Designing an antibody against Streptomyces WhiE I

The site considered here on WhiE I, a protein from Streptomyces, poses a problem of mixed chemistry. A proline-rich loop carrying arginine and lysine lies between a helix and a leucine-bearing strand. A binder must accommodate flexible positive charges and nonpolar surface side by side, and make up for the water it strips from any polar group.

The target sequence, which may be one domain of the protein, is: MQRYAITFRVRPGTEEAVKELLMSYRPPKLHAADGTRLLGGSVFMKDGQIVRMIEIDGTLDGLIEHLSQDASIQEVERRLDEYLVEEDRRAADTPDGARAFFRRALMEHVTTRRAPDRAAAADGASS

The starting antibody Fv, with heavy chain (HC) and light chain (LC) variable domains, is: VH: EVQLVESGGGLMRPGGSLKLSCAASGFDFDEDWMSWVRQTPEKRLEWVAYINAKTNKTYYADTEKGRFTISRDNAKNTLYLQLSSLKIEDTAMYYCVRMDPWPYSFEYWGQGTSVTVSS VL: DIKMTQSPSSMYASLGERVTFTCKASQDVDDDVSWFQQRPGKSPKTLIYRSDELLDGVPSRFSGSGSGQDYSLTISSLEYEDMGVYFCLQMMGTPFTFGGGTKLELK

This is the structural model for those sequences.
């Protein structure tokens, strides 16, 4: 399982419109063409800065291609450009522009910590 | 463990109003979208409306054209449907439905509350 | 509005038989089709979402398939508790629309 996150900023005063947009769209299909599975995600906002995290089982390239081709995600990103600060807007409304945006916005993964799985920690006790 | 319990149905005359309620438990109500679906006496299923989580954005079937209002009270874990200007064709079993935005499904259905409109 | 057409309106089948339900959309619905079972006197129960994903707790004898405008639900080996009405639903666009249902009865 891998986790990826992107970050970007929206203009002051647009925060509620952006929350509505990000909460109201149809999610992408859960299986990408290369077999990558989308397992879940979260969106956070502070002071107009957004962090969008997604968990997958597969590849980053599979995720990026899947999202860039998904019609619902394309529409969300097109609408989102209206709210982004200028430096975070997509350079072009093309598949290459979407891929470039994702790679520019990509955050470095620093660490992940999880509580022990009780069943796994008990070495097959129960499940 | 997930429970959706509808109430507020009854016998009404055309032109009347009625407010349906759905008490929810066993899941994080604040994170889920909620929907109303009705089943006519002819057993056809018709989607009525849904409301997203936190922003309370609402969506309606065209046939309702401002006669119905969906709302939610997250503090009470309760979904509502206000039915106004009732017509005979609004006679149906009204189901409260948990609509999970991920993976985008009608995940769990309540038992329904019956609305009958007759003159 | 997207119309969902289910035919036939009823079927008869024997225990252990493979049963297939079909649902046709009036346009491409991008695999956003769910399937529901309604047993006599009960509320609907979700079986399949996003055309082919099995909801947790649904028996593995149920499966979904299809793309574009044509979708199917299959029971690999019919059991007695599978009697009821089966509905499809598109969720690609509002208004969400159900098919008319197919009633499954024991032969």

Numbering is sequential along each chain. Antibody residues are marked HC or LC, and unmarked residues belong to the target. All structures, and all judgments of whether binding rises, falls or holds, come from computation rather than measurement. Each round is built on the best design so far and compared with it.

1. The substitution HC W102F alters a CDR-H3 tryptophan that rests against P27 and L30 in the target's loop and L38, L39 and G40 in its strand. The variant is a better predicted binder and becomes the best design so far. Phenylalanine gives up P27 but keeps the rest, while LC R50 gains a hydrogen bond to the P28 backbone. The smaller ring probably fits this nonpolar patch more comfortably.

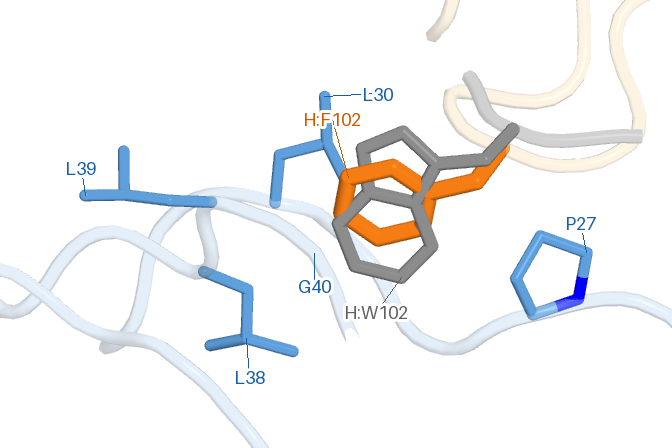
HC W102F beside target P27, L30, L38, L39 and G40, with the old side chain in gray, the new one in orange and target residues in blue. Throughout, dashed lines are the polar contacts of just the one model drawn; some don't hold up in repeat predictions, and the text doesn't count them.

2. HC F102M and HC Y104S replace the ring on the leucine patch and a CDR-H3 tyrosine lying against R26 and P27. Computed binding goes down sharply, and HC F102 and HC Y104 stay. Methionine reaches P27, L30 and L38 but misses L39 and G40, and serine keeps only P27. New contacts elsewhere, including a salt bridge from LC D52 to K29, do not compensate. Lost aromatic surface is a likely cause, though the two effects cannot be separated.

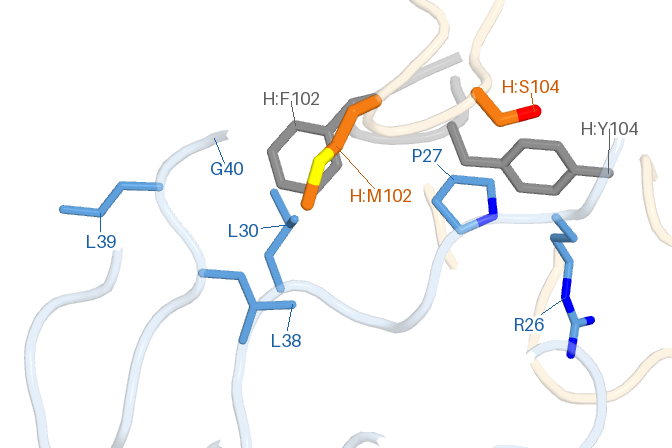
HC F102M and HC Y104S with target R26, P27, L30, L38, L39 and G40.

3. HC Y59H changes a CDR-H2 tyrosine that only grazes S24, and LC D31G removes a CDR-L1 aspartate that lies against K29 and forms a salt bridge with it. Predicted binding is essentially unchanged, and neither is adopted. The histidine has no lasting target contact, and the glycine just brushes K29. This salt bridge seems dispensable, perhaps because neighboring LC D30 also pairs with the lysine.

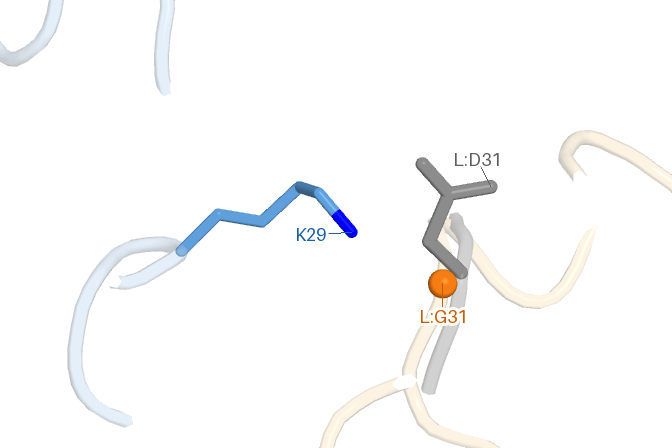
LC D31G next to target K29.

4. HC Y104F takes the hydroxyl off the tyrosine beside R26 and P27, while LC M92W enlarges a CDR-L3 methionine that scarcely meets R26. The pair is computed to be highly unfavorable and is dropped. No reliable binding arrangement emerges, so there are no new contacts to read. The hydroxyl may matter, or tryptophan may crowd the arginine.

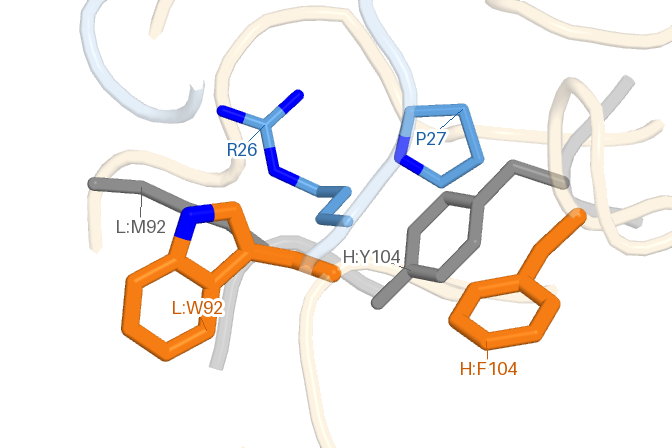
HC Y104F and LC M92W around target R26 and P27.

5. HC F102V shrinks the side chain on L30 and the strand, and HC Y104R puts a positive charge where tyrosine meets R26 and P27. The predicted effect is strongly negative, so the best design so far stands. The complex cannot be modelled with confidence. Valine could leave the patch poorly covered, and the new arginine could repel R26.

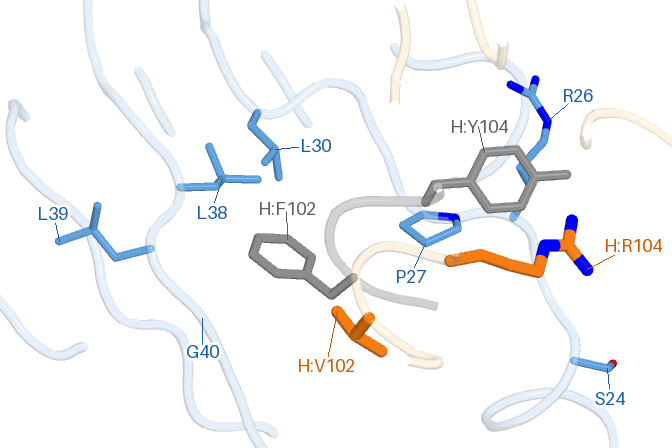
HC F102V and HC Y104R with target S24, R26, P27, L30, L38, L39 and G40.

6. This round combines HC Y104L, at the contact with R26 and P27, and LC D31N, which neutralizes an aspartate paired with K29. The result is a much poorer predicted binder with no dependable placement on the target, and it is set aside. Because round 3 tolerates loss of that aspartate, suspicion falls on the leucine, which lacks a flat ring to lay against arginine and proline. Neither substitution is tested alone, however.

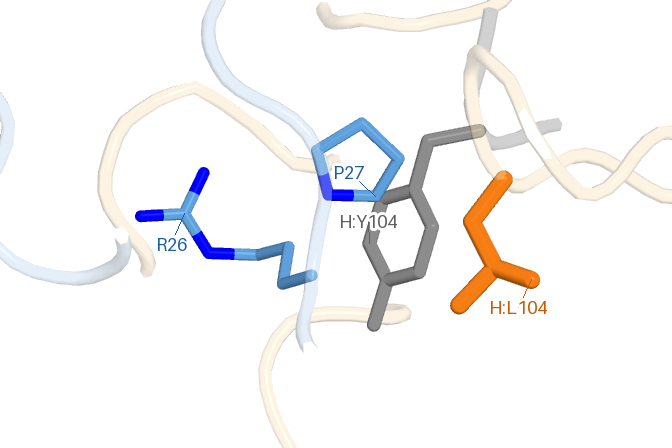
HC Y104L beside target R26 and P27.

7. LC E53D shortens a CDR-L2 glutamate that makes a hydrogen bond with H31 and a salt bridge with R37. The predicted effect is neutral, and the glutamate is retained. Aspartate still bonds to H31 but loses R37, suggesting that this salt bridge contributes little.

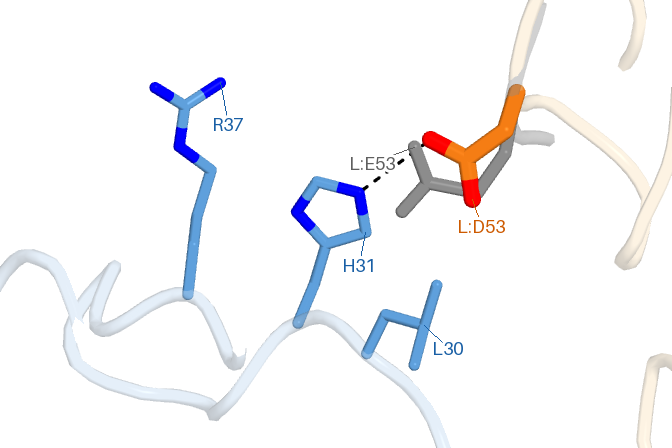
LC E53D with target L30, H31 and R37.

8. HC F102I exchanges the ring that covers L30, L38, L39 and G40 for a branched aliphatic group. This is predicted to weaken binding greatly, and phenylalanine stays. Isoleucine touches only L30, leaving the strand uncovered. Nonpolar character alone is evidently insufficient, and the side chain probably needs the reach and shape of a ring.

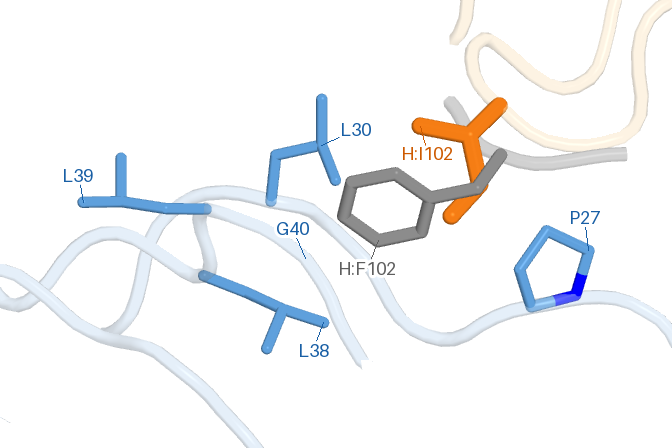
HC F102I against target P27, L30, L38, L39 and G40.

9. HC F102T and HC Y104E put polar groups in place of the rings on the leucine patch and on R26 and P27. Computed binding falls steeply, and both are discarded. The model finds no trustworthy arrangement. Glutamate might in principle pair with R26, but any such benefit apparently cannot offset the loss of both rings.

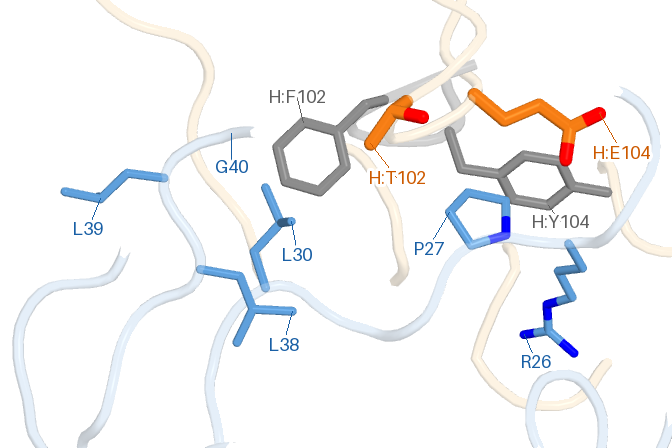
HC F102T and HC Y104E with target R26, P27, L30, L38, L39 and G40.

10. LC D32S removes a CDR-L1 carboxylate that sits against R26 and forms a salt bridge with it. The substitution is computed to be unfavorable and is not kept. Serine makes only glancing contact with R26, and LC R50 loses its bond to the P28 backbone. Unlike the acid removed in round 3, this one appears to be needed, probably as a close partner for the arginine.

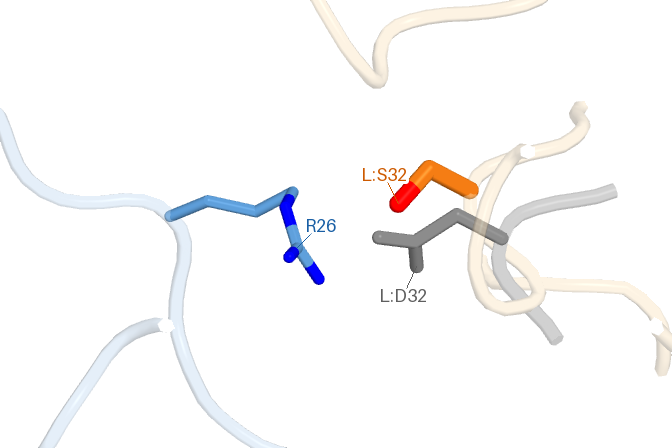
LC D32S next to target R26.

11. LC D32H replaces that same partner of R26. With it comes LC R50I, at a CDR-L2 arginine that donates hydrogen bonds to the backbone of P27 and P28 but lies near the like charge of R26. The variant is a far poorer predicted binder and is rejected. Its position on the target is uncertain. Histidine offers no negative charge and isoleucine no side-chain hydrogen bonds, so both may contribute.

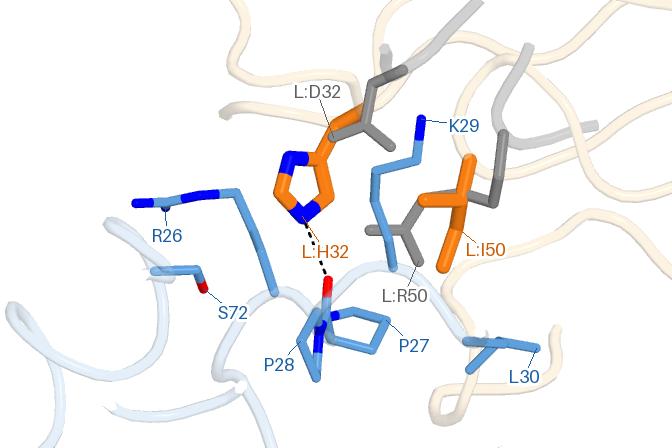
LC R50I and LC D32H with target R26, P27, P28, K29, L30 and S72.

12. HC T55S removes a methyl group from a CDR-H2 threonine nestled against E20 and M23 on the helix. The predicted effect is severely negative, and threonine remains. Serine holds no persistent contact with the target. The methyl may supply a snug fit or steady the CDR, although the contacts do not fully explain so large a loss.

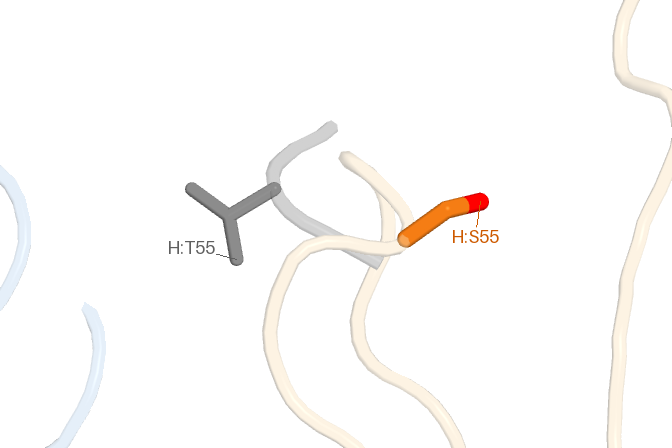
HC T55S, with the old binder laid onto the new pose and no target residue near enough to be drawn.

13. HC F102S puts a small polar group in place of the ring on L30, L38, L39 and G40. Computed binding goes down, and the substitution is dropped. Serine only skims P27, P28 and L30, and the bond from LC R50 to P28 disappears. Losing the strand probably hurts again, but the contacts do not explain why serine costs less than isoleucine.

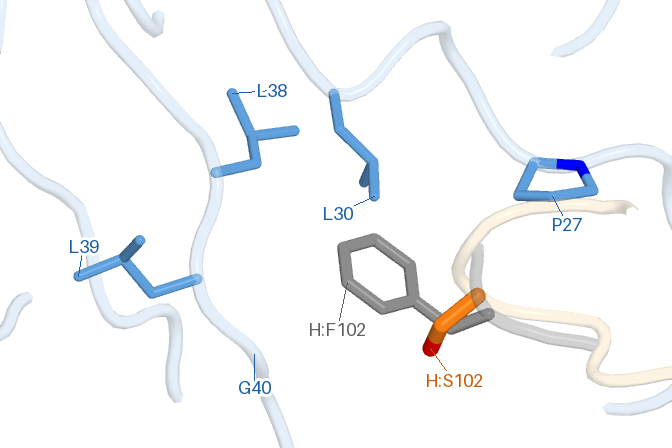
HC F102S with target P27, L30, L38, L39 and G40.

14. HC P103I replaces a CDR-H3 proline that leans on L30, and HC E107D shortens a glutamate of the same CDR that has no regular target contact. Together they are predicted to strengthen binding, and both enter the best design so far. The contacts do not account for this: isoleucine touches L30 only lightly, the aspartate stays clear of the target, LC D32 loses its packing against R26, and LC R50 loses its P28 bond. A change in the shape or flexibility of CDR-H3 is possible, but neither substitution can be credited alone.

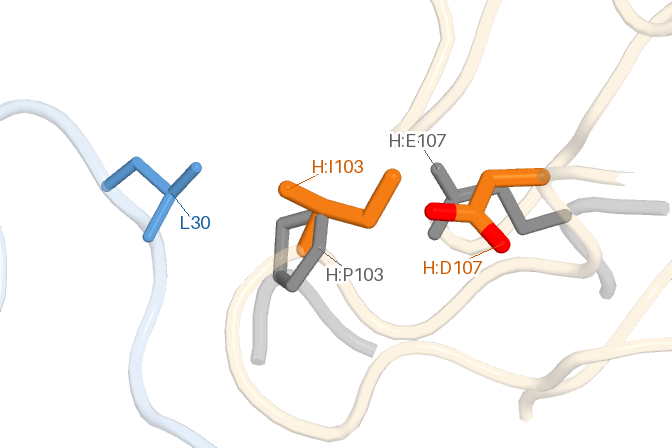
HC P103I and HC E107D with target L30.

15. LC R50V removes the arginine, which at this stage bonds to the P27 backbone. The variant is a poorer predicted binder, so the arginine is kept. Valine makes no sustained contact, and the nearby acids change partners: LC D32 gains a salt bridge to K29, while LC D30 loses its bridge to R26 and LC D31 its bridge to K29. Despite facing a positive loop, the arginine seems useful for holding the target backbone and perhaps organizing these acids.

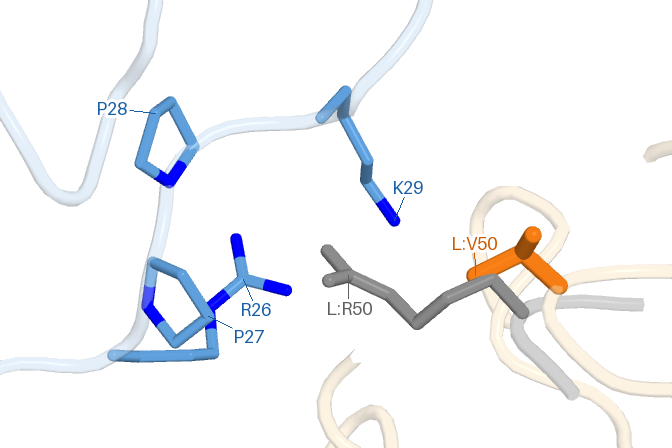
LC R50V beside target R26, P27, P28 and K29.

16. LC D32E lengthens the acid paired with R26, and LC M92D puts another acid in place of the methionine at the fringe of that arginine. The predicted effect is positive, and the pair joins the best design so far. The glutamate bridges both R26 and K29, while the aspartate makes a salt bridge and a backbone hydrogen bond with R26. HC Y104 gains a hydrogen bond to R26, although LC D30 loses its bridge to R26, LC D31 to K29 and LC E53 to R37. Better placement of negative charge is the likely reason, with each substitution's share unknown.

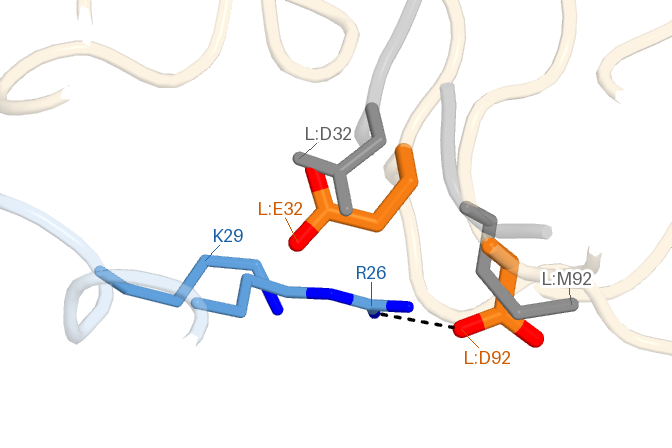
LC D32E and LC M92D with target R26 and K29.

17. HC D30S in CDR-H1 and HC N56S in CDR-H2 alter residues with no consistent target contact. Computed binding stays about level, and neither is carried forward. The serines also stay clear of the target, which probably explains their lack of effect.

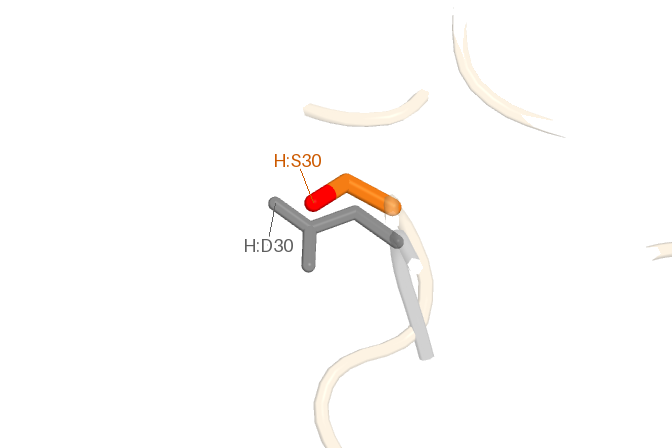
HC D30S, with no target residue close enough to be drawn.

The best design overall is the one from round 16, carrying HC W102F, HC P103I, HC E107D, LC D32E and LC M92D. It is a far better predicted binder than the starting antibody, and its interface is modelled with confidence.

Its sequence is: VH: EVQLVESGGGLMRPGGSLKLSCAASGFDFDEDWMSWVRQTPEKRLEWVAYINAKTNKTYYADTEKGRFTISRDNAKNTLYLQLSSLKIEDTAMYYCVRMDPFIYSFDYWGQGTSVTVSS VL: DIKMTQSPSSMYASLGERVTFTCKASQDVDDEVSWFQQRPGKSPKTLIYRSDELLDGVPSRFSGSGSGQDYSLTISSLEYEDMGVYFCLQMDGTPFTFGGGTKLELK

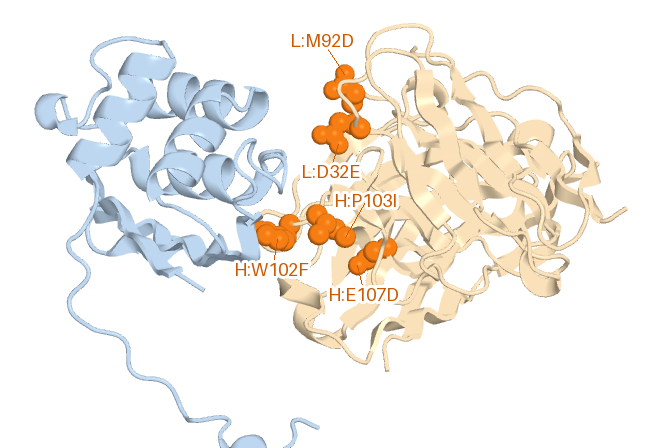
The whole final complex, with the target in pale blue, the binder in pale orange and side chains that differ from the start as orange spheres.

For the nonpolar patch of L30, L38, L39 and G40, the predictions favor an aromatic ring at HC 102, with phenylalanine ahead of tryptophan. They also favor keeping tyrosine at HC 104 against R26 and P27, although it is only ever replaced alongside another residue. Isoleucine at HC 103, next to L30, is supported in combination with aspartate at HC 107. On the helix, threonine at HC 55 is preferred against E20 and M23, with HC W33, HC N52 and HC K54 completing the contact with M23 and S24.

For R26 and K29, the predictions favor well-placed acids, namely glutamate at LC 32 together with aspartate at LC 92, and an arginine at LC 50 to bond with the loop's backbone. The salt bridges from LC 31 to K29 and from LC 53 to R37 appear optional. The changes to avoid are giving up the CDR-H3 rings, trimming HC T55 to serine, removing the charge at LC 32 and making LC 50 nonpolar.